# Nanobody variants against a Brevundimonas DUF2604 domain-containing protein

The target sequence: MSPQKPDDPSKGPKDKPPNKITITVIYNGAPMPLEVSVNQALQAVLQDALQLFGIGAGPLLFNEAGQELALNQSVKDAGLVEGSRVLLRPRAVAGGVPCG

The starting nanobody, numbered sequentially like the target: QVKLQQSGGGLVQPGGSLRLSCAASESVSSILVMGWYRQAPGNQRELVATIADNGGILYADSVKGRFTISRDNAKNTVYLQMNNLEPGDTAVYYCNLRRQRRGSGFDDYWGQGTQVTVSS

Computed backbone of the complex, before any changes:
Amino acid sequence: MSPQKPDDPSKGPKDKPPNKITITVIYNGAPMPLEVSVNQALQAVLQDALQLFGIGAGPLLFNEAGQELALNQSVKDAGLVEGSRVLLRPRAVAGGVPCG
Amino acid sequence: QVKLQQSGGGLVQPGGSLRLSCAASESVSSILVMGWYRQAPGNQRELVATIADNGGILYADSVKGRFTISRDNAKNTVYLQMNNLEPGDTAVYYCNLRRQRRGSGFDDYWGQGTQVTVSS
């Protein structure tokens, strides 16, 4: 029997300001939630996003305005907040229409 | 070990309906995304439908309007109602439940698959 204890008797917000937020990552139109730390580098966010969708390296992160997000900045520095949407897609598609 | 119990599937005539269910065999404290994927012989596994804990739903274009995904979070169960089935829906269907670990990475739970065959 694993040691199991209830973390709390209610599911309200944590006792301290959260350093974690939930963003929505969109790949090929599929929105999926991802919990990230506001101090987390976007390189690590990208790795989690790739794993979330079960895809290999290649895609990058973009904001809803279509701007590529630099991977060496933090979630906070990128301006991402609770509920932010980011796009996971390759930089520029040359010569083809993606299927799928 | 968490196991997924898939139910449903089988042989059906074109235009028919099937309902798939997939439940975790034991309690899982949080499930971010539940979904259904399918694989026909000679093809890669492809997404059919997903439903996230934030309410986001995505359907593959080929099933929109015919399939409906839903989830029961208390039971860690995902359902796929498949209506108006076509021969092109013939495949092995796999359920997936995905949970984000406290550290980094994800735990994936896959069903063993069930055959859906649409044939007259």

Every structure and binding outcome here comes from computation, and nothing has been measured.

Variant 1. The starting design, our current lead, receives serine 104 to tyrosine and phenylalanine 106 to glycine in CDR3. Ser104 hydrogen-bonds to target Asp48, while Phe106 rests against target Leu34, Asp48, Gln51 and Leu52. We flag the pair as probably looser than the lead in prediction. No reliable pose emerges. Losing the ring plausibly empties a hydrophobic contact, though the bulky tyrosine may also interfere.

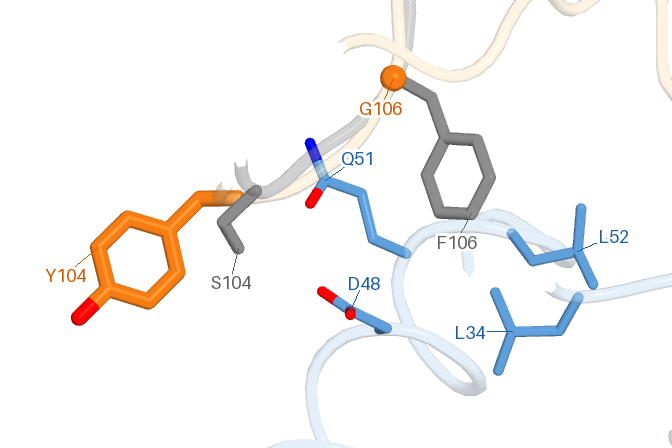
Tyr104 and Gly106 overlaid on the earlier pose near target Leu34, Asp48, Gln51 and Leu52, with old side chains gray, new ones orange and target residues blue. Each close-up shows one of several predicted models, with close polar atoms joined by dashes; only those that persist from model to model count as bonds in the text.

Variant 2. Valine 33 to alanine, in CDR1, accompanies phenylalanine 106 to tyrosine. Val33 lies against target Met32, and Phe106 against the patch around target Leu52. The predicted outcome is a loss of affinity, with no dependable placement. Alanine may fall short of the methionine, or tyrosine's hydroxyl may fit poorly among the leucines.

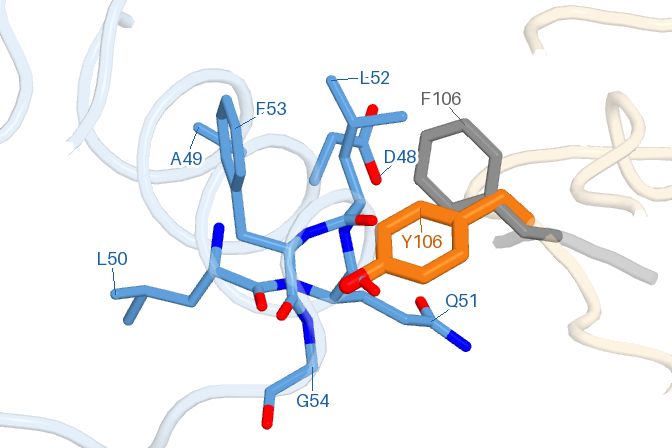
Phenylalanine 106 to tyrosine, overlaid on the earlier pose beside target Asp48 through Gly54.

Variant 3. The only mutation is glutamine 100 to arginine, in CDR3. Gln100 leans on target Glu35 and hydrogen-bonds to its backbone. Against this target, the change is predicted to be unfavorable, and the pose becomes uncertain. Arginine could in principle pair with the glutamate, but glutamine's shorter, neutral amide probably suits the backbone bond better.

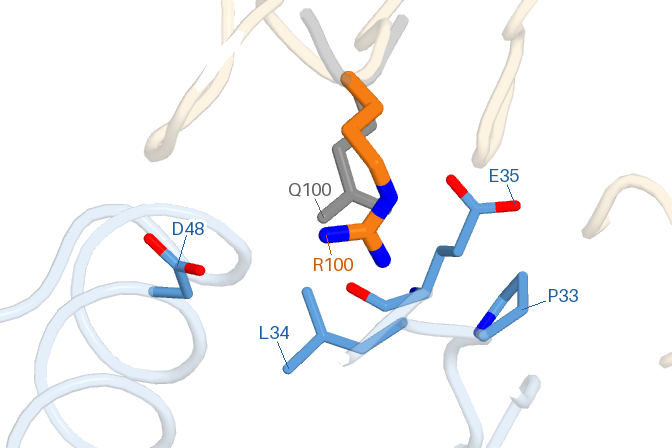
Glutamine 100 to arginine, overlaid on the earlier pose near target Pro33, Leu34, Glu35 and Asp48.

Variant 4. Threonine 50 to phenylalanine, in CDR2, comes with arginine 98 to leucine, in CDR3. Thr50 grazes target Met32, while Arg98 contacts target Leu52 and hydrogen-bonds to the backbone of Gln51 and Leu52. The model flags probably weaker binding and cannot settle on a pose. Leucine's side chain cannot donate those bonds, and phenylalanine might crowd the methionine.

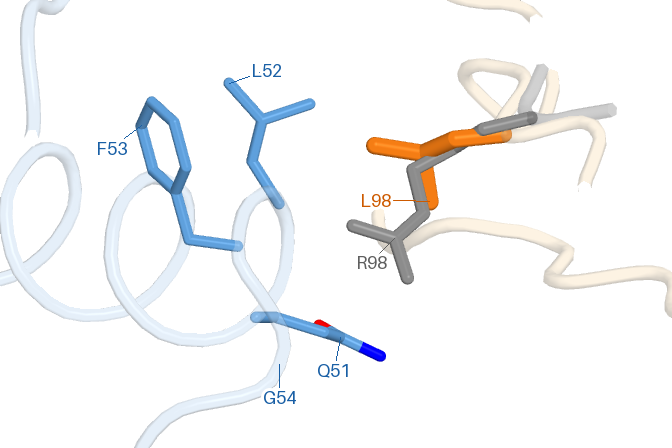
Arginine 98 to leucine, overlaid on the earlier pose near target Gln51 through Gly54.

Variant 5. Aspartate 53 to threonine alters a CDR2 residue that only brushes target Pro33. The predicted outcome is a large gain of affinity, making this the current lead. Thr53 brushes the same proline, so its contacts do not explain the gain. Removing a charge beside a nonpolar surface may help, or threonine may favor a better loop shape.

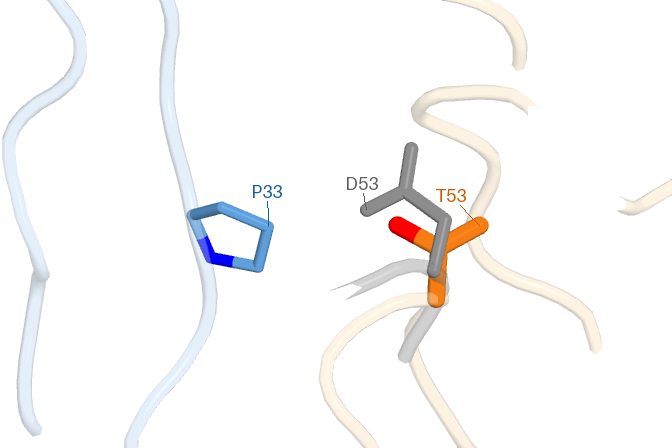
Aspartate 53 to threonine beside target Pro33.

Variant 6. Glycine 56 to asparagine and leucine 58 to valine both fall in CDR2. In the Thr53 lead, Gly56 skims target Pro31 and Met32, and Leu58 sits against target Tyr27 and Ala30. The combination is computed to be strongly unfavorable, and no trustworthy complex forms. Asparagine may crowd a close approach, while the shorter valine may not reach the tyrosine.

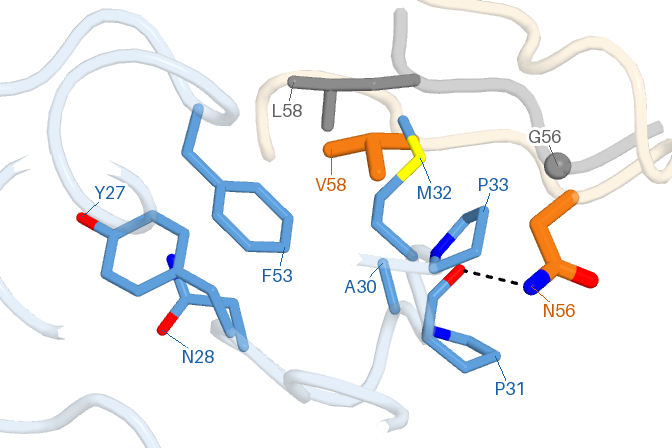
Glycine 56 to asparagine and leucine 58 to valine near target Tyr27, Ala30, Pro31 and Met32.

Variant 7. Isoleucine 31 to proline, in CDR1, joins arginine 98 to leucine. Ile31 rests on target Pro33, and Arg98 bonds to the backbone of target Gln51. The prediction flags this variant as probably far looser than the current lead, with its placement unresolved. Proline may distort CDR1, and leucine again gives up a hydrogen-bond donor.

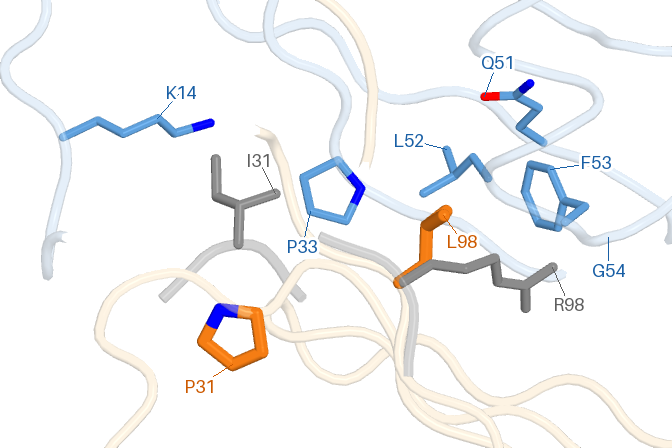
Isoleucine 31 to proline and arginine 98 to leucine, overlaid on the earlier pose near target Pro33, Gln51 and Leu52.

Variant 8. Alanine 52 to arginine, in CDR2, is paired with glycine 105 to glutamine, in CDR3. Ala52 nestles against target Met32, and the Gly105 backbone hydrogen-bonds to target Asp48. The expected result is a large loss of affinity. No credible pose remains, perhaps because both mutations put long side chains where the chains approach closely.

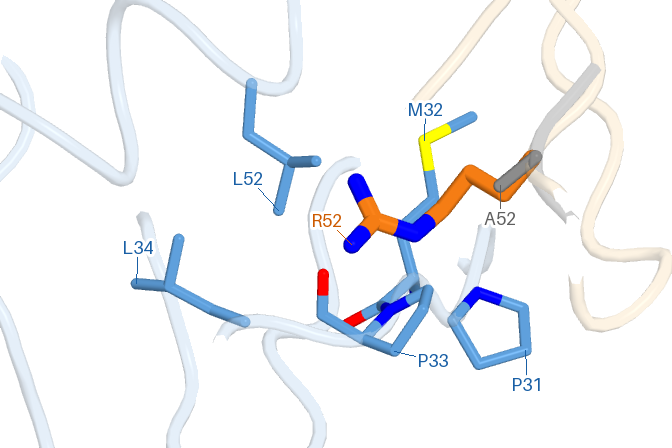
Alanine 52 to arginine, overlaid on the earlier pose near target Pro31 through Leu34 and Leu52.

Variant 9. Arginine 98 to leucine now comes with glutamine 100 to leucine. The original residues bond to the target backbone at Gln51 and Glu35, respectively. This pairing is modelled as highly unfavorable and yields no secure pose. Leucine keeps some bulk but none of the polar chemistry, suggesting that at least one of these bonds matters.

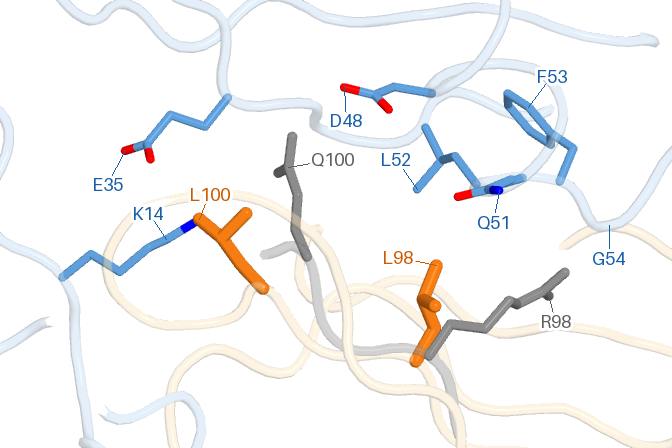
Arginine 98 and glutamine 100 to leucine, overlaid on the earlier pose near target Glu35, Gln51 and Leu52.

Variant 10. Glutamate 26 to aspartate, in CDR1, accompanies isoleucine 57 to phenylalanine, in CDR2. Glu26 has no consistent target contact, and Ile57 grazes target Ala30. We flag a probable loosening of predicted binding. Asp26 also makes no lasting contact, while Phe57 lightly touches target Ala30 and Met32. These small differences leave the loss unexplained.

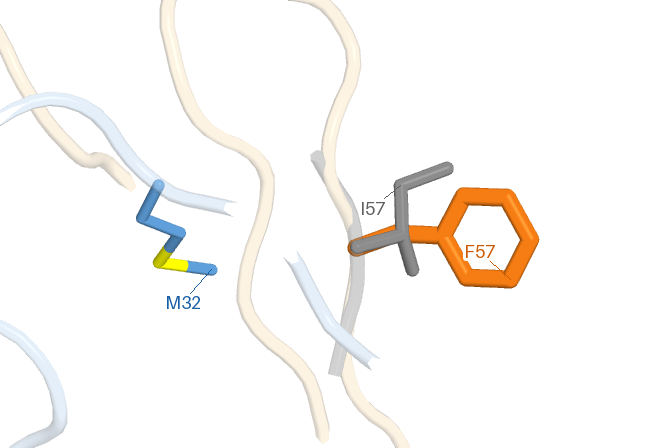
Isoleucine 57 to phenylalanine beside target Met32.

Variant 11. Leucine 32 to asparagine, in CDR1, comes with arginine 102 to serine, in CDR3. In the current lead, Leu32 has no stable target contact, and the Arg102 backbone hydrogen-bonds to target Lys20. The predicted outcome is a large gain of affinity, and both mutations carry forward. Neither new residue holds a contact, so the cause is unclear. Serine may relieve repulsion from target lysines, or asparagine may suit CDR1 better, but neither is tested alone.

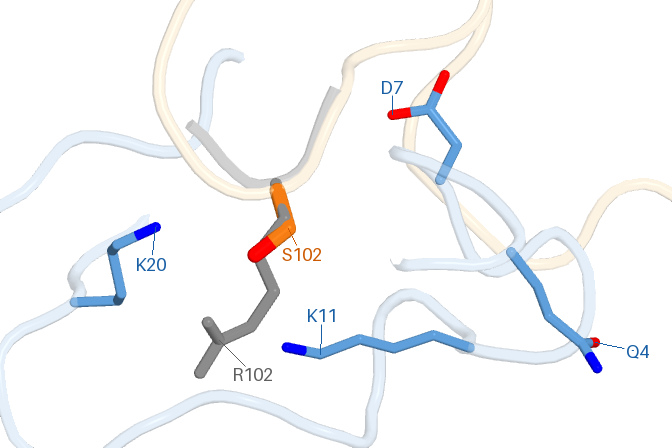
Arginine 102 to serine near target Gln4, Asp7, Lys11 and Lys20.

Variant 12. The new lead receives glycine 56 to aspartate and phenylalanine 106 to proline. Gly56 skims target Pro31 and Met32, while Phe106 covers its patch around target Leu52 and bonds through its backbone to target Gln51. The pair is predicted to be very unfavorable, with no convincing pose. Proline lacks both the aromatic ring and a backbone NH, and aspartate adds bulk and charge beside nonpolar residues. Either could be responsible.

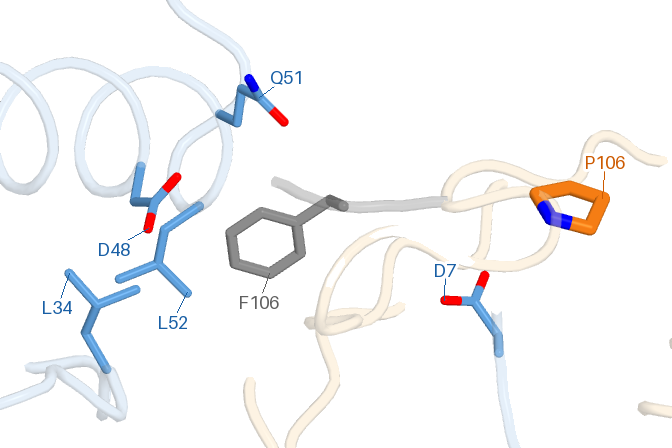
Phenylalanine 106 to proline, overlaid on the earlier pose near target Leu34, Asp48, Gln51 and Leu52.

Variant 13. Asparagine 54 to leucine and isoleucine 57 to arginine both alter CDR2. Asn54 hydrogen-bonds to the backbone of target Pro31 and leans on Pro33, while Ile57 brushes target Ala30 and Met32. The model flags binding as probably much looser and finds no reliable placement. Leucine cannot replace the amide's bond, and arginine may be ill-suited to this nonpolar stretch.

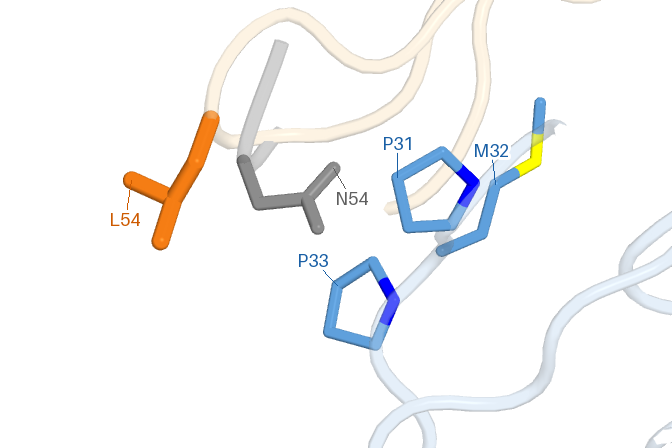
Asparagine 54 to leucine, overlaid on the earlier pose near target Pro31, Met32 and Pro33.

Variant 14. Glycine 105 to alanine and aspartate 107 to threonine sit in CDR3. The Gly105 backbone bonds to target Asp48, whereas Asp107 makes no regular target contact. The computed outcome is a large loss of affinity, and the pose is indeterminate. As with glutamine in variant 8, a side chain at 105 may disturb the turn, though both tests include a second mutation.

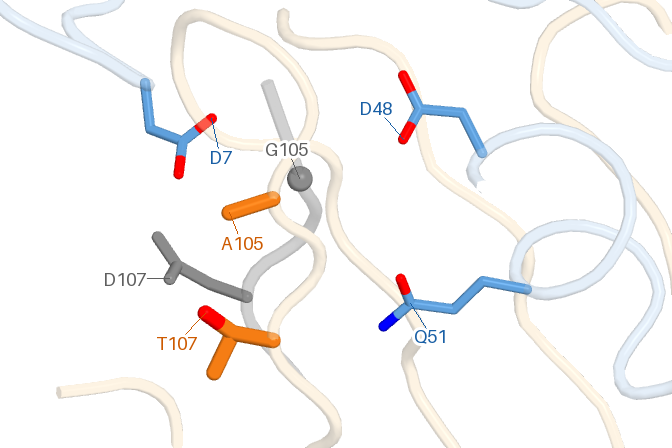
Glycine 105 to alanine and aspartate 107 to threonine near target Asp7, Asp48 and Gln51.

Variant 15. Asparagine 54 to serine joins serine 104 to glycine. Asn54 bonds to the backbone of target Pro31, and Ser104 to target Asp48. The prediction against this target is unfavorable. The nanobody adopts a different pose, with the Ser54 backbone bonding to target Gln40 and Asp48 and Gly104 holding no contact. The original side chains may together help fix the binding orientation.

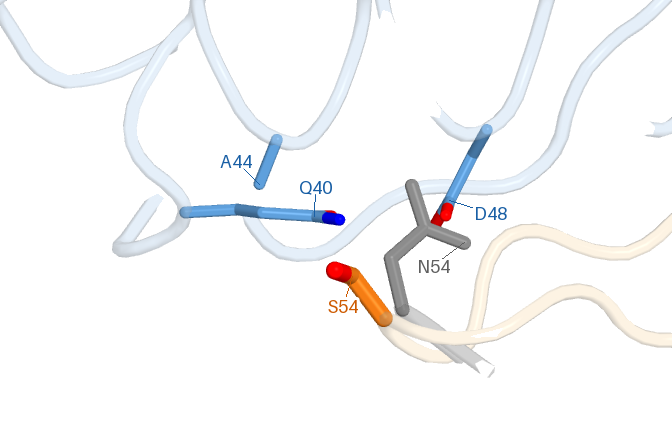
Asparagine 54 to serine, with the old binder overlaid on the new pose near target Gln40, Ala44 and Asp48.

Variant 16. Valine 33 to alanine is combined with serine 102 to tyrosine. Val33 lies against target Met32, and Ser102 has no persistent contact. We flag the variant as probably far looser in prediction. Tyr102 reaches target Pro17, but Ala33 loses the methionine. A peripheral contact may be poor compensation for a central one, or the tyrosine may itself be costly.

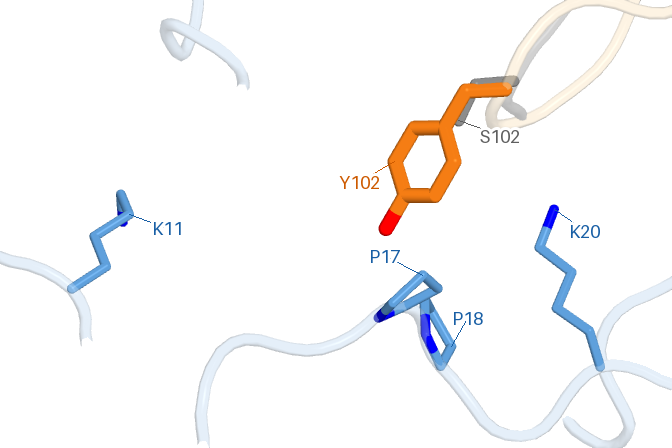
Serine 102 to tyrosine near target Lys11, Pro17, Pro18 and Lys20.

Variant 17. Threonine 53 to valine accompanies phenylalanine 106 to tyrosine. Thr53 grazes target Pro33, and Phe106 contacts target Leu34, Asp48, Gln51 and Leu52. The predicted outcome is a large loss of affinity. Val53 still grazes the proline, but Tyr106 loses Leu34 and the backbone bond to Gln51. Binder Ala52 gains contact with target Pro33, while binder Asn54 loses its bond to target Pro31. Adding a hydroxyl at 106, or removing one at 53, may shift the fit.

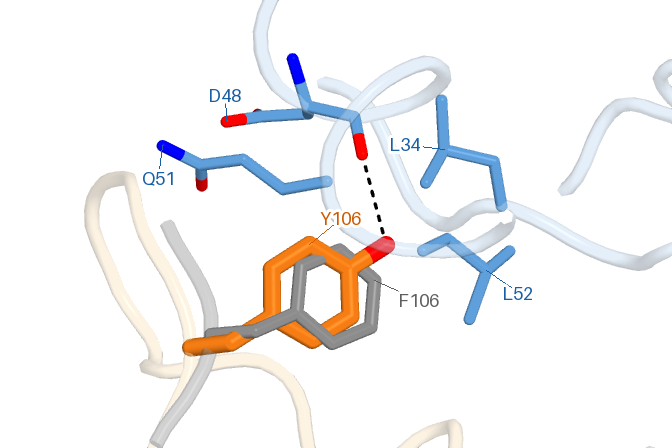
Phenylalanine 106 to tyrosine near target Leu34, Asp48, Gln51 and Leu52.

Variant 18. Glycine 56 to asparagine now appears alone, at the spot that skims target Pro31 and Met32. It is modelled as strongly unfavorable. Asn56 presses against Pro31 and bonds to its backbone, but binder Ile31 loses target Leu34, and binder Val33 loses target Met32. The new side chain seems to gain a local bond by displacing hydrophobic contacts elsewhere.

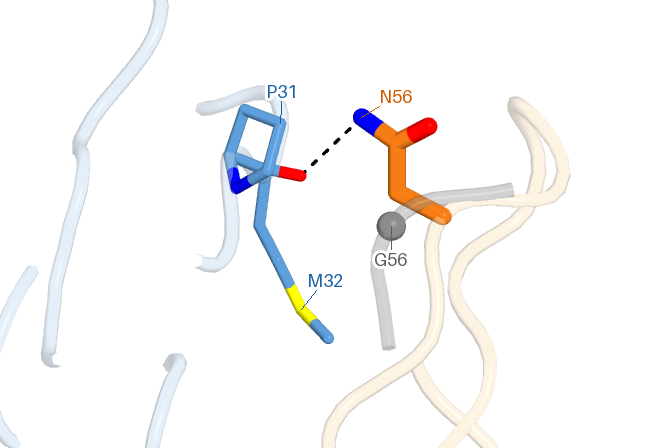
Glycine 56 to asparagine beside target Pro31 and Met32.

Variant 19. Glycine 56 to threonine puts a branched side chain at that same light contact with target Pro31 and Met32. The prediction flags it as probably looser than the current lead. Thr56 meets target Ala30, Pro31 and Met32 and bonds to the Pro31 backbone. However, binder Val33 loses Met32, and binder Leu58 loses target Tyr27 and Ala30. Every substitution tried here is consistent with a need for glycine's small size or backbone freedom.

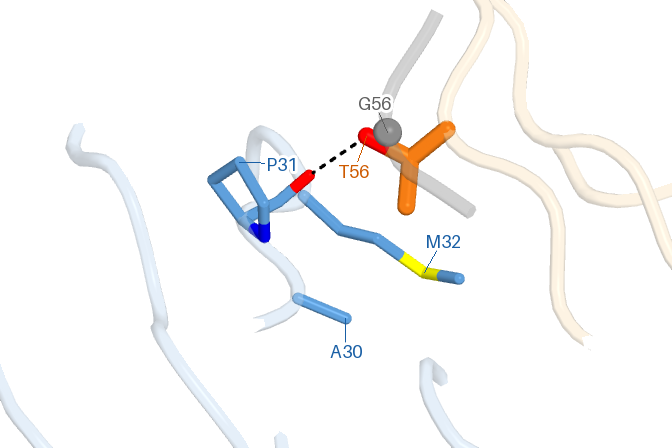
Glycine 56 to threonine beside target Ala30, Pro31 and Met32.

The best design overall is variant 11, carrying aspartate 53 to threonine, leucine 32 to asparagine and arginine 102 to serine. It is predicted to bind far better than the starting nanobody, although confidence in its modelled interface is only moderate.

Its sequence: QVKLQQSGGGLVQPGGSLRLSCAASESVSSINVMGWYRQAPGNQRELVATIATNGGILYADSVKGRFTISRDNAKNTVYLQMNNLEPGDTAVYYCNLRRQRSGSGFDDYWGQGTQVTVSS

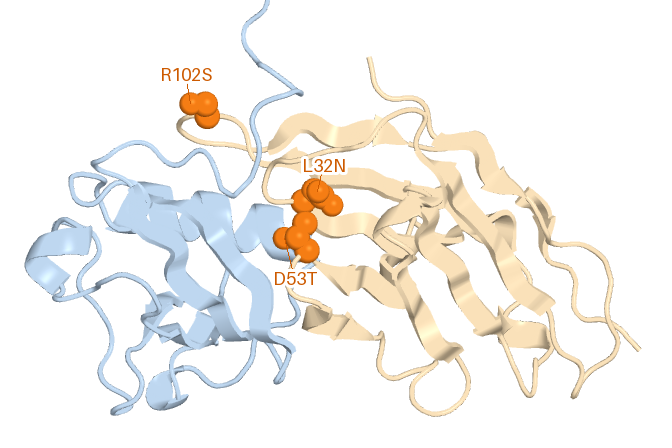
The final complex, with the target pale blue, the binder pale orange and side chains that differ from the start as orange spheres.

The predictions favor a binder that lays modest nonpolar side chains along the target's strands. Binder Ile31 covers target Pro33 through Glu35, Val33 and Ala52 meet target Met32, and Leu58 meets target Tyr27 and Ala30. Binder Phe106 supplies an unsubstituted aromatic ring between target Leu34 and the helix bearing Asp48, Gln51 and Leu52.

They also favor polar side chains that reach the target's backbone: binder Asn54 to Pro31, Arg98 to Gln51 and Leu52, and Gln100 to Glu35. Binder Ser104 and the Gly105 backbone engage target Asp48. At the margins, neutral polar residues are preferred at binder position 53 and, as a pair, at 32 and 102.

The predictions argue against swapping the backbone-binding residues for leucine, altering the Phe106 ring, or enlarging Ala52, Gly56 or Gly105. Most of that evidence comes from paired mutations, with the most direct support for keeping Gly56 and Gln100. In these models, a new contact is of little use when it displaces the existing fit.